A binder for this site had to cover a patch of nonpolar side chains bordered by charged and polar ones. Burying nonpolar surface is generally rewarding, but burying a charge without a partner is costly, and here the two kinds of surface lay side by side. The target was the NIF system FeS cluster assembly NifU C-terminal domain-containing protein from Campylobacterota, possibly just one domain of it. All structures and binding outcomes described here were computed, not measured.

The target sequence was: MSIPFTDEELKEPIQQIIKNKISPMLAKDGGAIKLLDIIDAKVYIQLQGACIGCASSSTTLEFIVKKEIQTFIHPDIKIINVPIGMENNLKSLDG

The starting design, a 67-residue minibinder, was: SEDEFERLYQKLLRQFEKVTKGLSEEDRELFELLASIFIRRLFKKGASEEEIERKMREYIEALRKRA

Predicted starting complex, target first:
Amino acid sequence: MSIPFTDEELKEPIQQIIKNKISPMLAKDGGAIKLLDIIDAKVYIQLQGACIGCASSSTTLEFIVKKEIQTFIHPDIKIINVPIGMENNLKSLDG
Amino acid sequence: SEDEFERLYQKLLRQFEKVTKGLSEEDRELFELLASIFIRRLFKKGASEEEIERKMREYIEALRKRA
């Protein structure tokens, strides 16, 4: 089954997952996450925080974020981490 | 009609109550939000009650296989 939600419909559920499940996990290491946009079922997030490099690699954090969102919404949803400074270049990150 | 949607929505929520059993209040609210979006979209497209139930069950099964 393809993803049965539009990009607009996904915003509130993903914000809730971030608020209730992902942000608490990242806060343990001084990290944070921001939802930037959802385009064509691709979820653009940005990992932030003063201590991200102190506790976990960005790859491990991206996997955790991906797993949480896929568990509640759909296994085929894609997660794209946007480096700081690339907020106006989301399409370039899609490849 | 809106009355038909509300009746269907409540029926389906009761059918999937076992899926939400044991979830935190926050996770249950998330599931109910997603379910309302899913059911309303299919209802507006004219899907029958049987088709909506079947597609909702398929969606839940897809989530369980990934969990």

The binder's second helix laid Leu30, Leu33, Leu34, Ile37 and Phe38 across a target surface that included Phe5, Pro13, Ile17, Phe72 and Ile73. On either side, binder Asp27 and Arg41 formed salt bridges with target Lys21 and Glu9, respectively. The third helix added Tyr59, Leu63 and Arg66. Each step was made on the running best, initially this design, and compared with it.

The first step combined L34H and E58Q. Binder Leu34 had rested on target Phe5, Pro13 and Ile73, while Glu58 only grazed target Met1. The predicted binding verdict was strongly unfavorable. No reliable placement on the target emerged. A polar histidine ring probably suited those nonpolar neighbors poorly, although the two replacements were not separated.

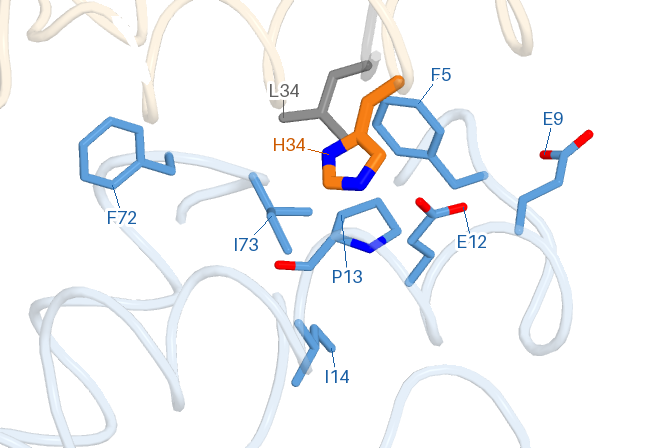
L34H, with the variant laid onto the earlier pose near target Phe5, Pro13 and Ile73; the old side chain is gray, the new one orange and target residues blue. These views use one predicted model apiece and draw its polar contacts as dashes; the text counts only contacts that most of the models share.

The second step, L30K, replaced a leucine lying against target Pro13, Ile17 and Phe72. The computed binding call was a large loss, and the model could not settle on a pose. Lysine would have brought a charge into a nonpolar contact close to the target's own Lys21, a likely reason for the result.

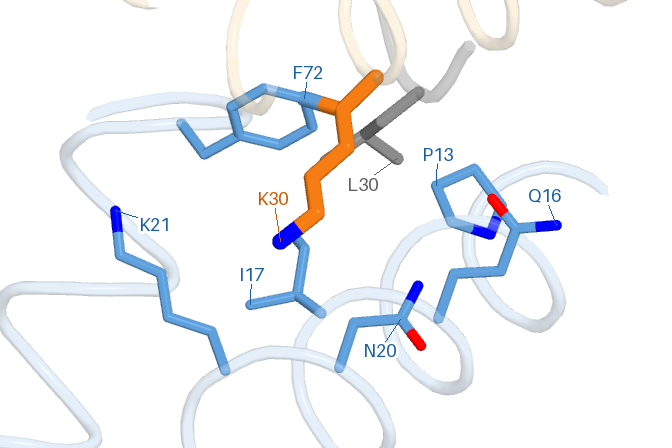
L30K beside target Pro13, Ile17, Lys21 and Phe72.

In the third step the binder was changed by L33E and K55L. Leu33 had touched target Glu12 and Pro13; Lys55 had no lasting partner. What followed for predicted binding was no net effect. Glu33 sat near the like charge of target Glu12, and Leu55 found no partner either. Binder Tyr59 picked up target His74, while Leu63 let go of target Phe72. Position 33 was perhaps exposed enough for water to soften the repulsion. Neither replacement was kept.

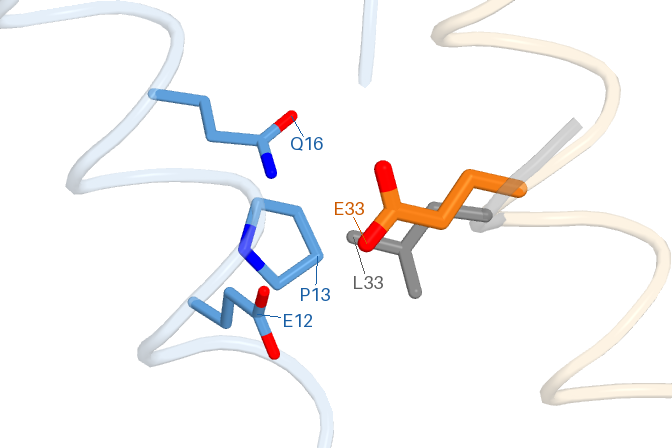
L33E beside target Glu12, Pro13 and Gln16.

The fourth step made L34F alone, at the leucine touching target Phe5, Pro13 and Ile73. It seemed, in the prediction, to hurt binding badly, and it left no trustworthy pose. Phenylalanine is nonpolar, so polarity could not be the whole story at this position. Rings such as histidine and phenylalanine were probably too bulky or rigid for the space.

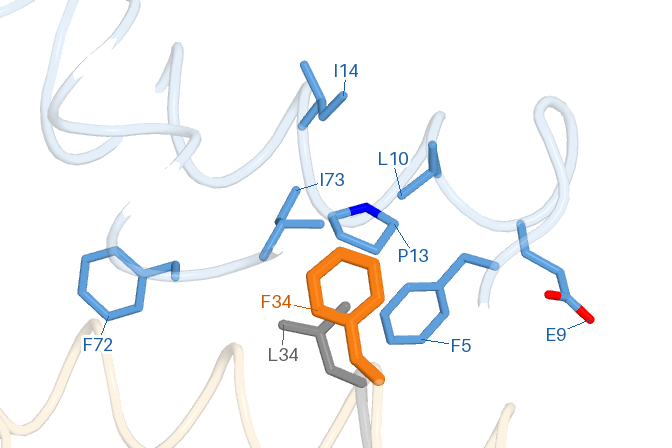
L34F, with the variant laid onto the earlier pose near target Phe5, Pro13 and Ile73.

The fifth step, K55E, reversed the charge of a binder lysine with no steady hold on the target. The modelled verdict was neutral, and the replacement was set aside. Glu55 was equally unengaged, suggesting that this position mattered little in this pose.

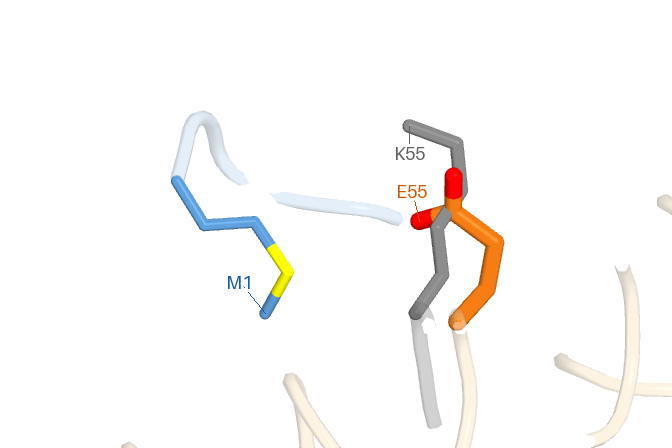
K55E with target Met1.

The sixth step paired K55Y, at the same unengaged lysine, with L63I, at a leucine resting on target Phe72 and Ile73. The predicted call was no change. Tyr55 made no persistent contact, and Ile63 only brushed target Thr71 and Phe72. The packing at position 63 was apparently not essential, and the running best stood.

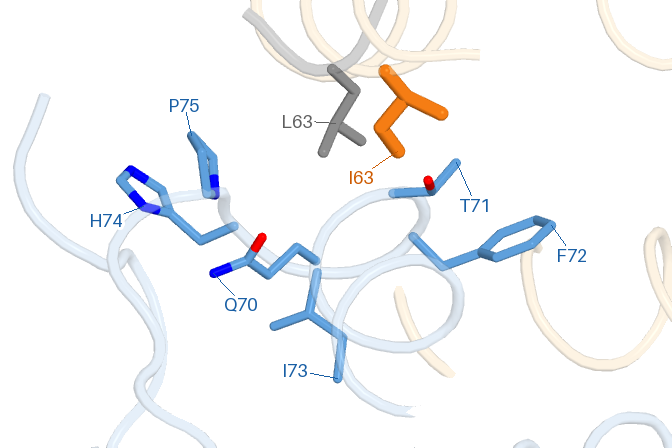
L63I beside target Thr71, Phe72 and Ile73.

The seventh step changed the binder by I37L and F38D. Ile37 had met target Phe5, Glu9 and Pro13, and Phe38 had covered target Pro4 and Phe5. A severe impairment of predicted binding followed, with no dependable pose. Exchanging an aromatic ring for a short, charged side chain against nonpolar surface was the likelier cause, but I37L could not be cleared.

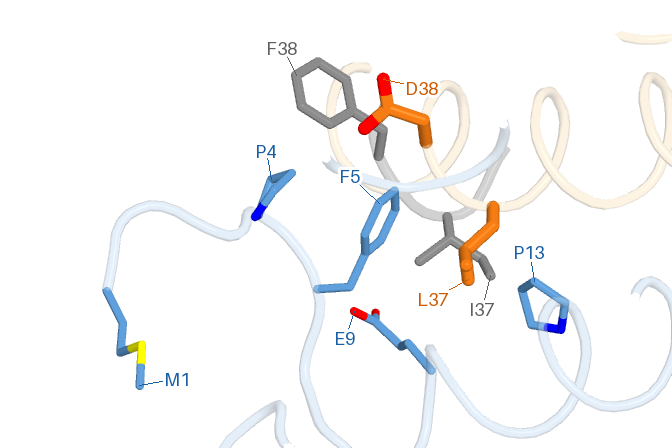
I37L and F38D near target Pro4, Phe5, Glu9 and Pro13.

The eighth step combined L34F and E58Q, altering the binder's contact with target Phe5, Pro13 and Ile73 and its faint one with Met1. In the model, the pair appeared to hurt binding greatly, and the placement was again uncertain. L34F alone had done as much, so E58Q evidently offered no rescue.

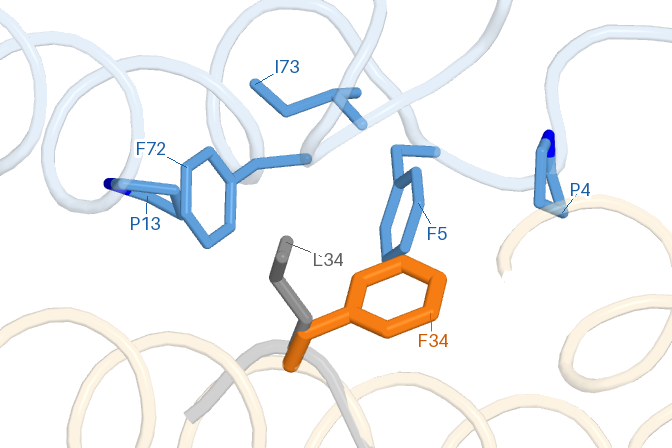
L34F from the paired variant, laid onto the earlier pose near target Phe5, Pro13 and Ile73.

The ninth step brought F31L and L34V. Phe31 had no stable target contact, and Leu34 still lay on target Phe5, Pro13 and Ile73. The predicted verdict was strongly favorable, and this became the running best. The binder shifted on the target, with Leu31 reaching target Phe72 and Val34 settling on Ile17. Binder Phe38 gained target Leu10 and Pro13, and Ile37 gained Glu12. In exchange, binder Glu26, Leu30 and Leu33 left target Asn20, Pro13 and Glu12, respectively. Two smaller side chains plausibly let the helix seat itself better, consistent with the trouble rings had caused at position 34, though neither replacement could claim the credit alone.

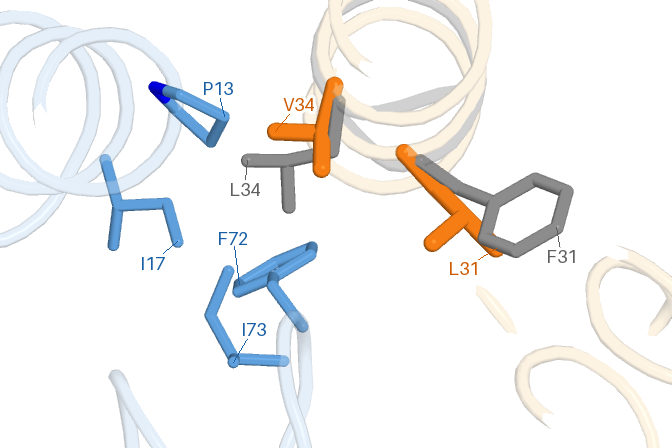
L34V and F31L, with the old binder laid onto the new pose, near target Pro13, Ile17, Phe72 and Ile73.

The tenth step joined K55L and A62Q. In the shifted pose, binder Lys55 skimmed target Pro4 and Ala62 sat against target His74. The computed call was a large loss. Leu55 still skimmed Pro4 and Gln62 still met His74, so the contacts did not explain it. Crowding by the longer glutamine was one possibility.

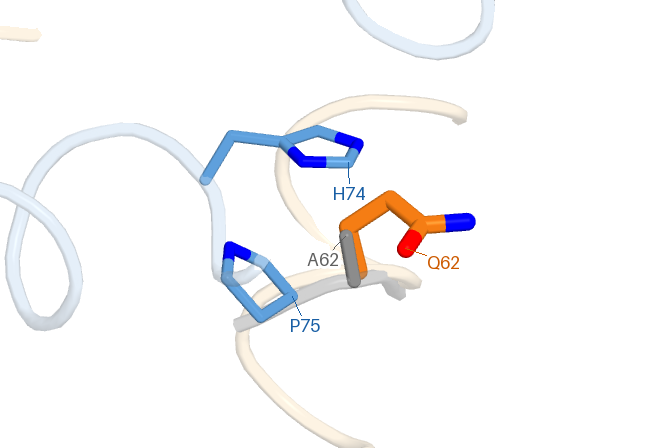
A62Q beside target His74 and Pro75.

The eleventh step altered the binder by I37R and A62Y. Ile37 had lain on target Glu12, Pro13 and Gln16, and Ala62 on His74. The expected consequence was impaired binding. Arg37 kept Pro13 and Gln16 but lost Glu12 instead of pairing with its charge. Tyr62 stayed on His74, and binder Phe38 and Arg41 gained target Glu9. Both variants that enlarged position 62 had fared worse, hinting at limited room, but each carried a second replacement.

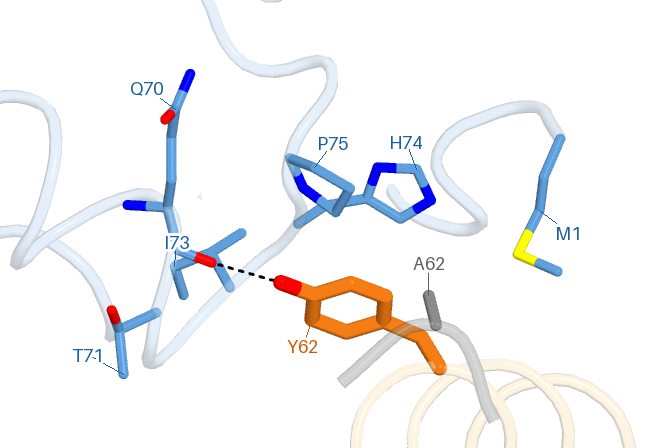
A62Y near target Ile73, His74 and Pro75.

The twelfth step was K55I alone, at the lysine that lightly touched target Pro4. It was predicted to help binding and became the running best. Ile55 packed against both Pro4 and Phe5 of the target. The new pose had apparently brought this position within useful reach, and branching near the backbone may have made a contact that lysine and leucine had missed.

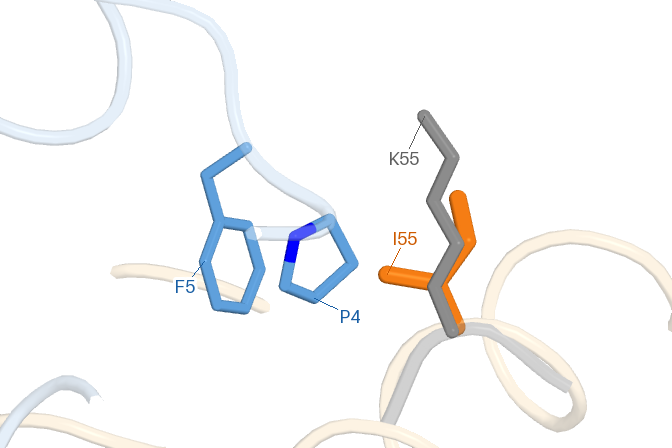
K55I beside target Pro4 and Phe5.

The thirteenth step combined R54E and I55R. Arg54 had no regular target partner, while Ile55 lay on target Pro4 and Phe5. The modelled verdict was strongly unfavorable. Yet Arg55 made a hydrogen bond to the backbone of target Pro4 and a salt bridge with Glu9, while Glu54 stayed clear of the target. Binder Arg41 gained target Glu9 as Lys45 lost it, and Glu58 gained target Pro4. These contacts offered no clear explanation. The charge reversal at position 54 might have disturbed a helix already rich in glutamate.

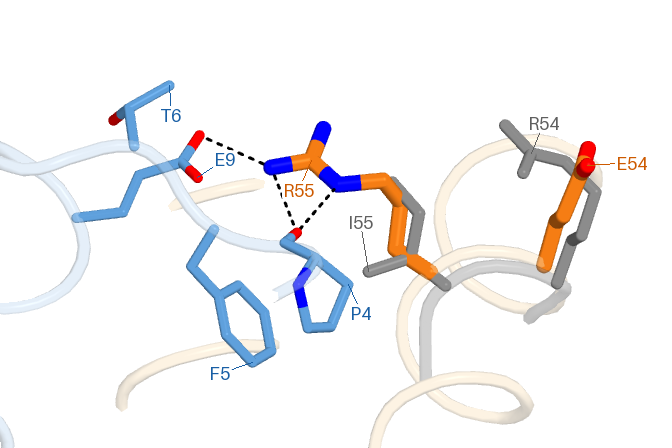
I55R and R54E near target Pro4, Phe5 and Glu9.

The fourteenth step paired I55R with R66Q. Ile55 had covered target Pro4 and Phe5, and Arg66 had hydrogen-bonded to the backbone of target Thr71. The predicted call was a gain, and both replacements entered the running best. Arg55 again engaged the Pro4 backbone and Glu9, while Gln66 bonded to the backbone of target Gln70 and rested on Pro75. Binder Lys45 traded packing on target Glu9 for a salt bridge with Glu8, and Arg41 lost its bridge to Glu12. Binder Glu58 and Leu63 gained target Pro4 and Phe72, respectively. Because Arg55 behaved alike in both variants, the contrast probably came from R54E, R66Q or both.

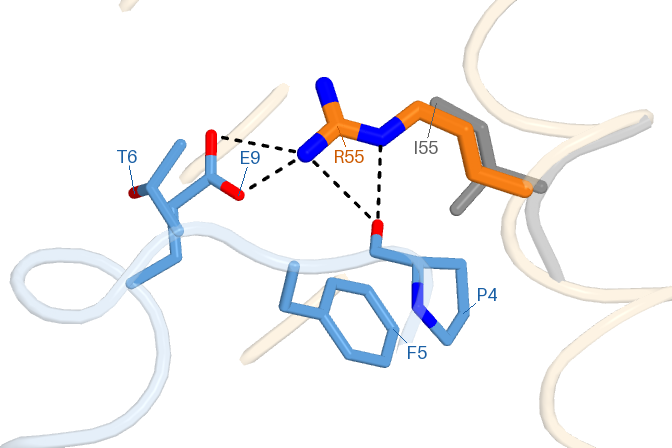
I55R beside target Pro4, Phe5, Thr6 and Glu9.

In the fifteenth step the binder received E32R and L42Q. Glu32 had no consistent target contact, and Leu42 leaned on target Glu9. What followed was a large predicted impairment. Neither new side chain held the target, and the pose moved. Binder Leu30, Val34 and Ile37 lost target Asn20, Ile17 and Glu12, respectively, although Leu30 found target Gln16 and Leu33 found Glu12 and Pro13. Leu42 may have steadied that end of the helix, but the charge reversal could also have contributed.

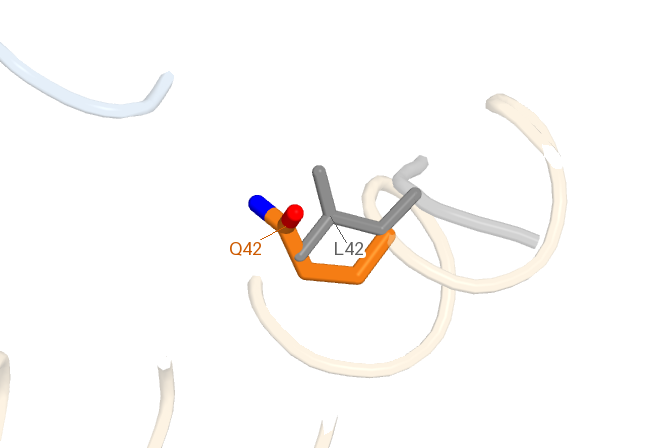
L42Q, with the old binder laid onto the new pose and no target residue near enough to draw.

The sixteenth step, E26Q, removed the charge from a glutamate that no longer held the target. It looked binding-neutral in the prediction and was not kept. Gln26 only grazed target Asn20 and Lys21, presumably too lightly to matter.

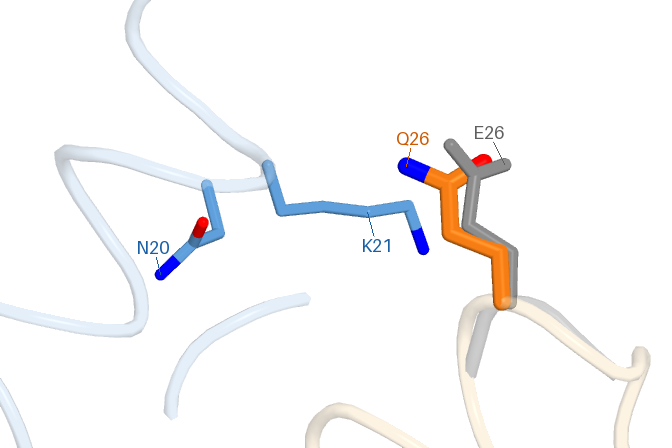
E26Q near target Asn20 and Lys21.

The seventeenth step combined L30I and E58I. Leu30 had touched target Ile17, Asn20 and Phe72, and Glu58 had touched Pro4. The computed verdict was neutral, so the running best stood. Ile30 kept Asn20 and Phe72 but exchanged Ile17 for Lys21, Ile58 stayed on Pro4, and binder Asp27 came near the like charge of target Glu68. Unlike lysine, isoleucine preserved the nonpolar character of position 30, which probably explained the tolerance.

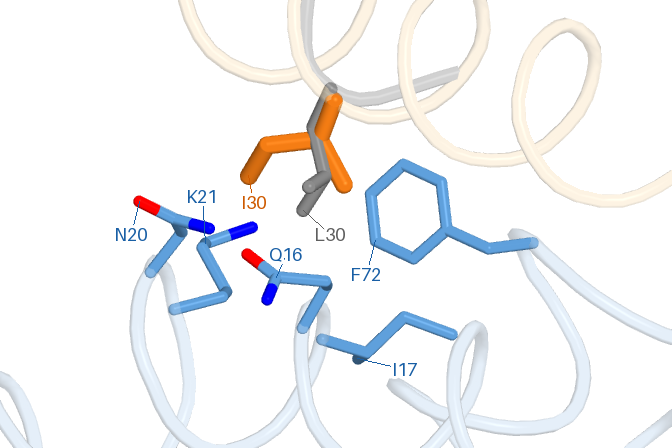
L30I beside target Ile17, Asn20, Lys21 and Phe72.

The eighteenth step, D3E, lengthened an aspartate in the binder's first helix that had no lasting target contact. The predicted call was a loss. Glu3 made no such contact either, so the interface did not account for the result.

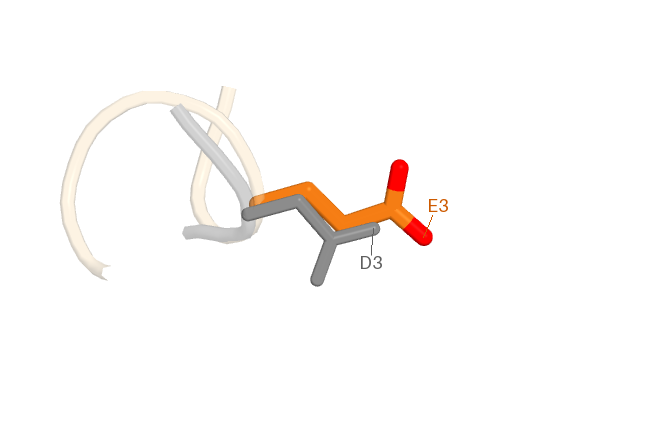
D3E, with no target residue near enough to draw.

The best design overall came from the fourteenth step and differed from the start by F31L, L34V, K55R and R66Q. Its interface was modelled with confidence, and its predicted binding was far better than that of the starting design.

Its sequence was: SEDEFERLYQKLLRQFEKVTKGLSEEDRELLELVASIFIRRLFKKGASEEEIERRMREYIEALRKQA

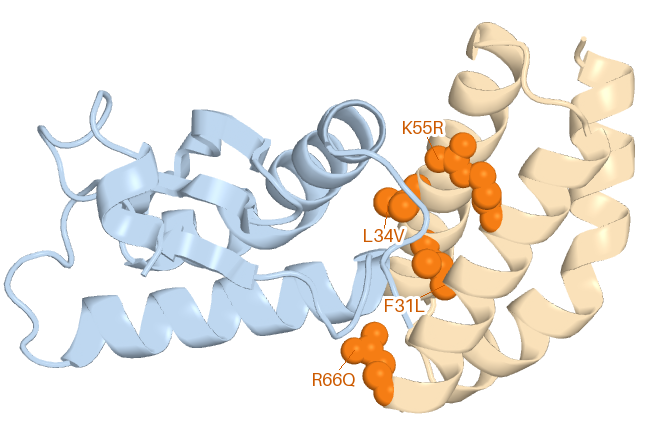
The whole final complex, with the target pale blue, the binder pale orange and side chains that differ from the start as orange spheres.

The predictions favored a nonpolar center with carefully sized side chains. Binder positions 30, 31 and 34 covered target Ile17 and Phe72, with leucine or isoleucine at 30 and with leucine at 31 paired with valine at 34. Binder Ile37 lay over target Pro13, and Phe38 met target Phe5, Leu10, Pro13 and Ile73. From the third helix, Met56 and Tyr59 also covered target Phe5, while Tyr59 and Leu63 met target Ile73.

Around that center, the favored design matched charges and backbone groups. Binder Arg41, Lys45 and Arg55 faced target Glu8 and Glu9, Asp27 paired with target Lys21, and Gln66 bonded to the target backbone at Gln70. Position 55 could serve through isoleucine packing or, alongside Gln66, through arginine's polar contacts.

The clearest things to avoid, in these predictions, were lysine at binder position 30 and a ring at 34. Evidence from paired replacements also argued, less firmly, against a charge at 37 or 38, a larger residue than alanine at 62, a polar one at 42, and charge reversals at 32 or 54. Even the distant Asp3 was better left alone.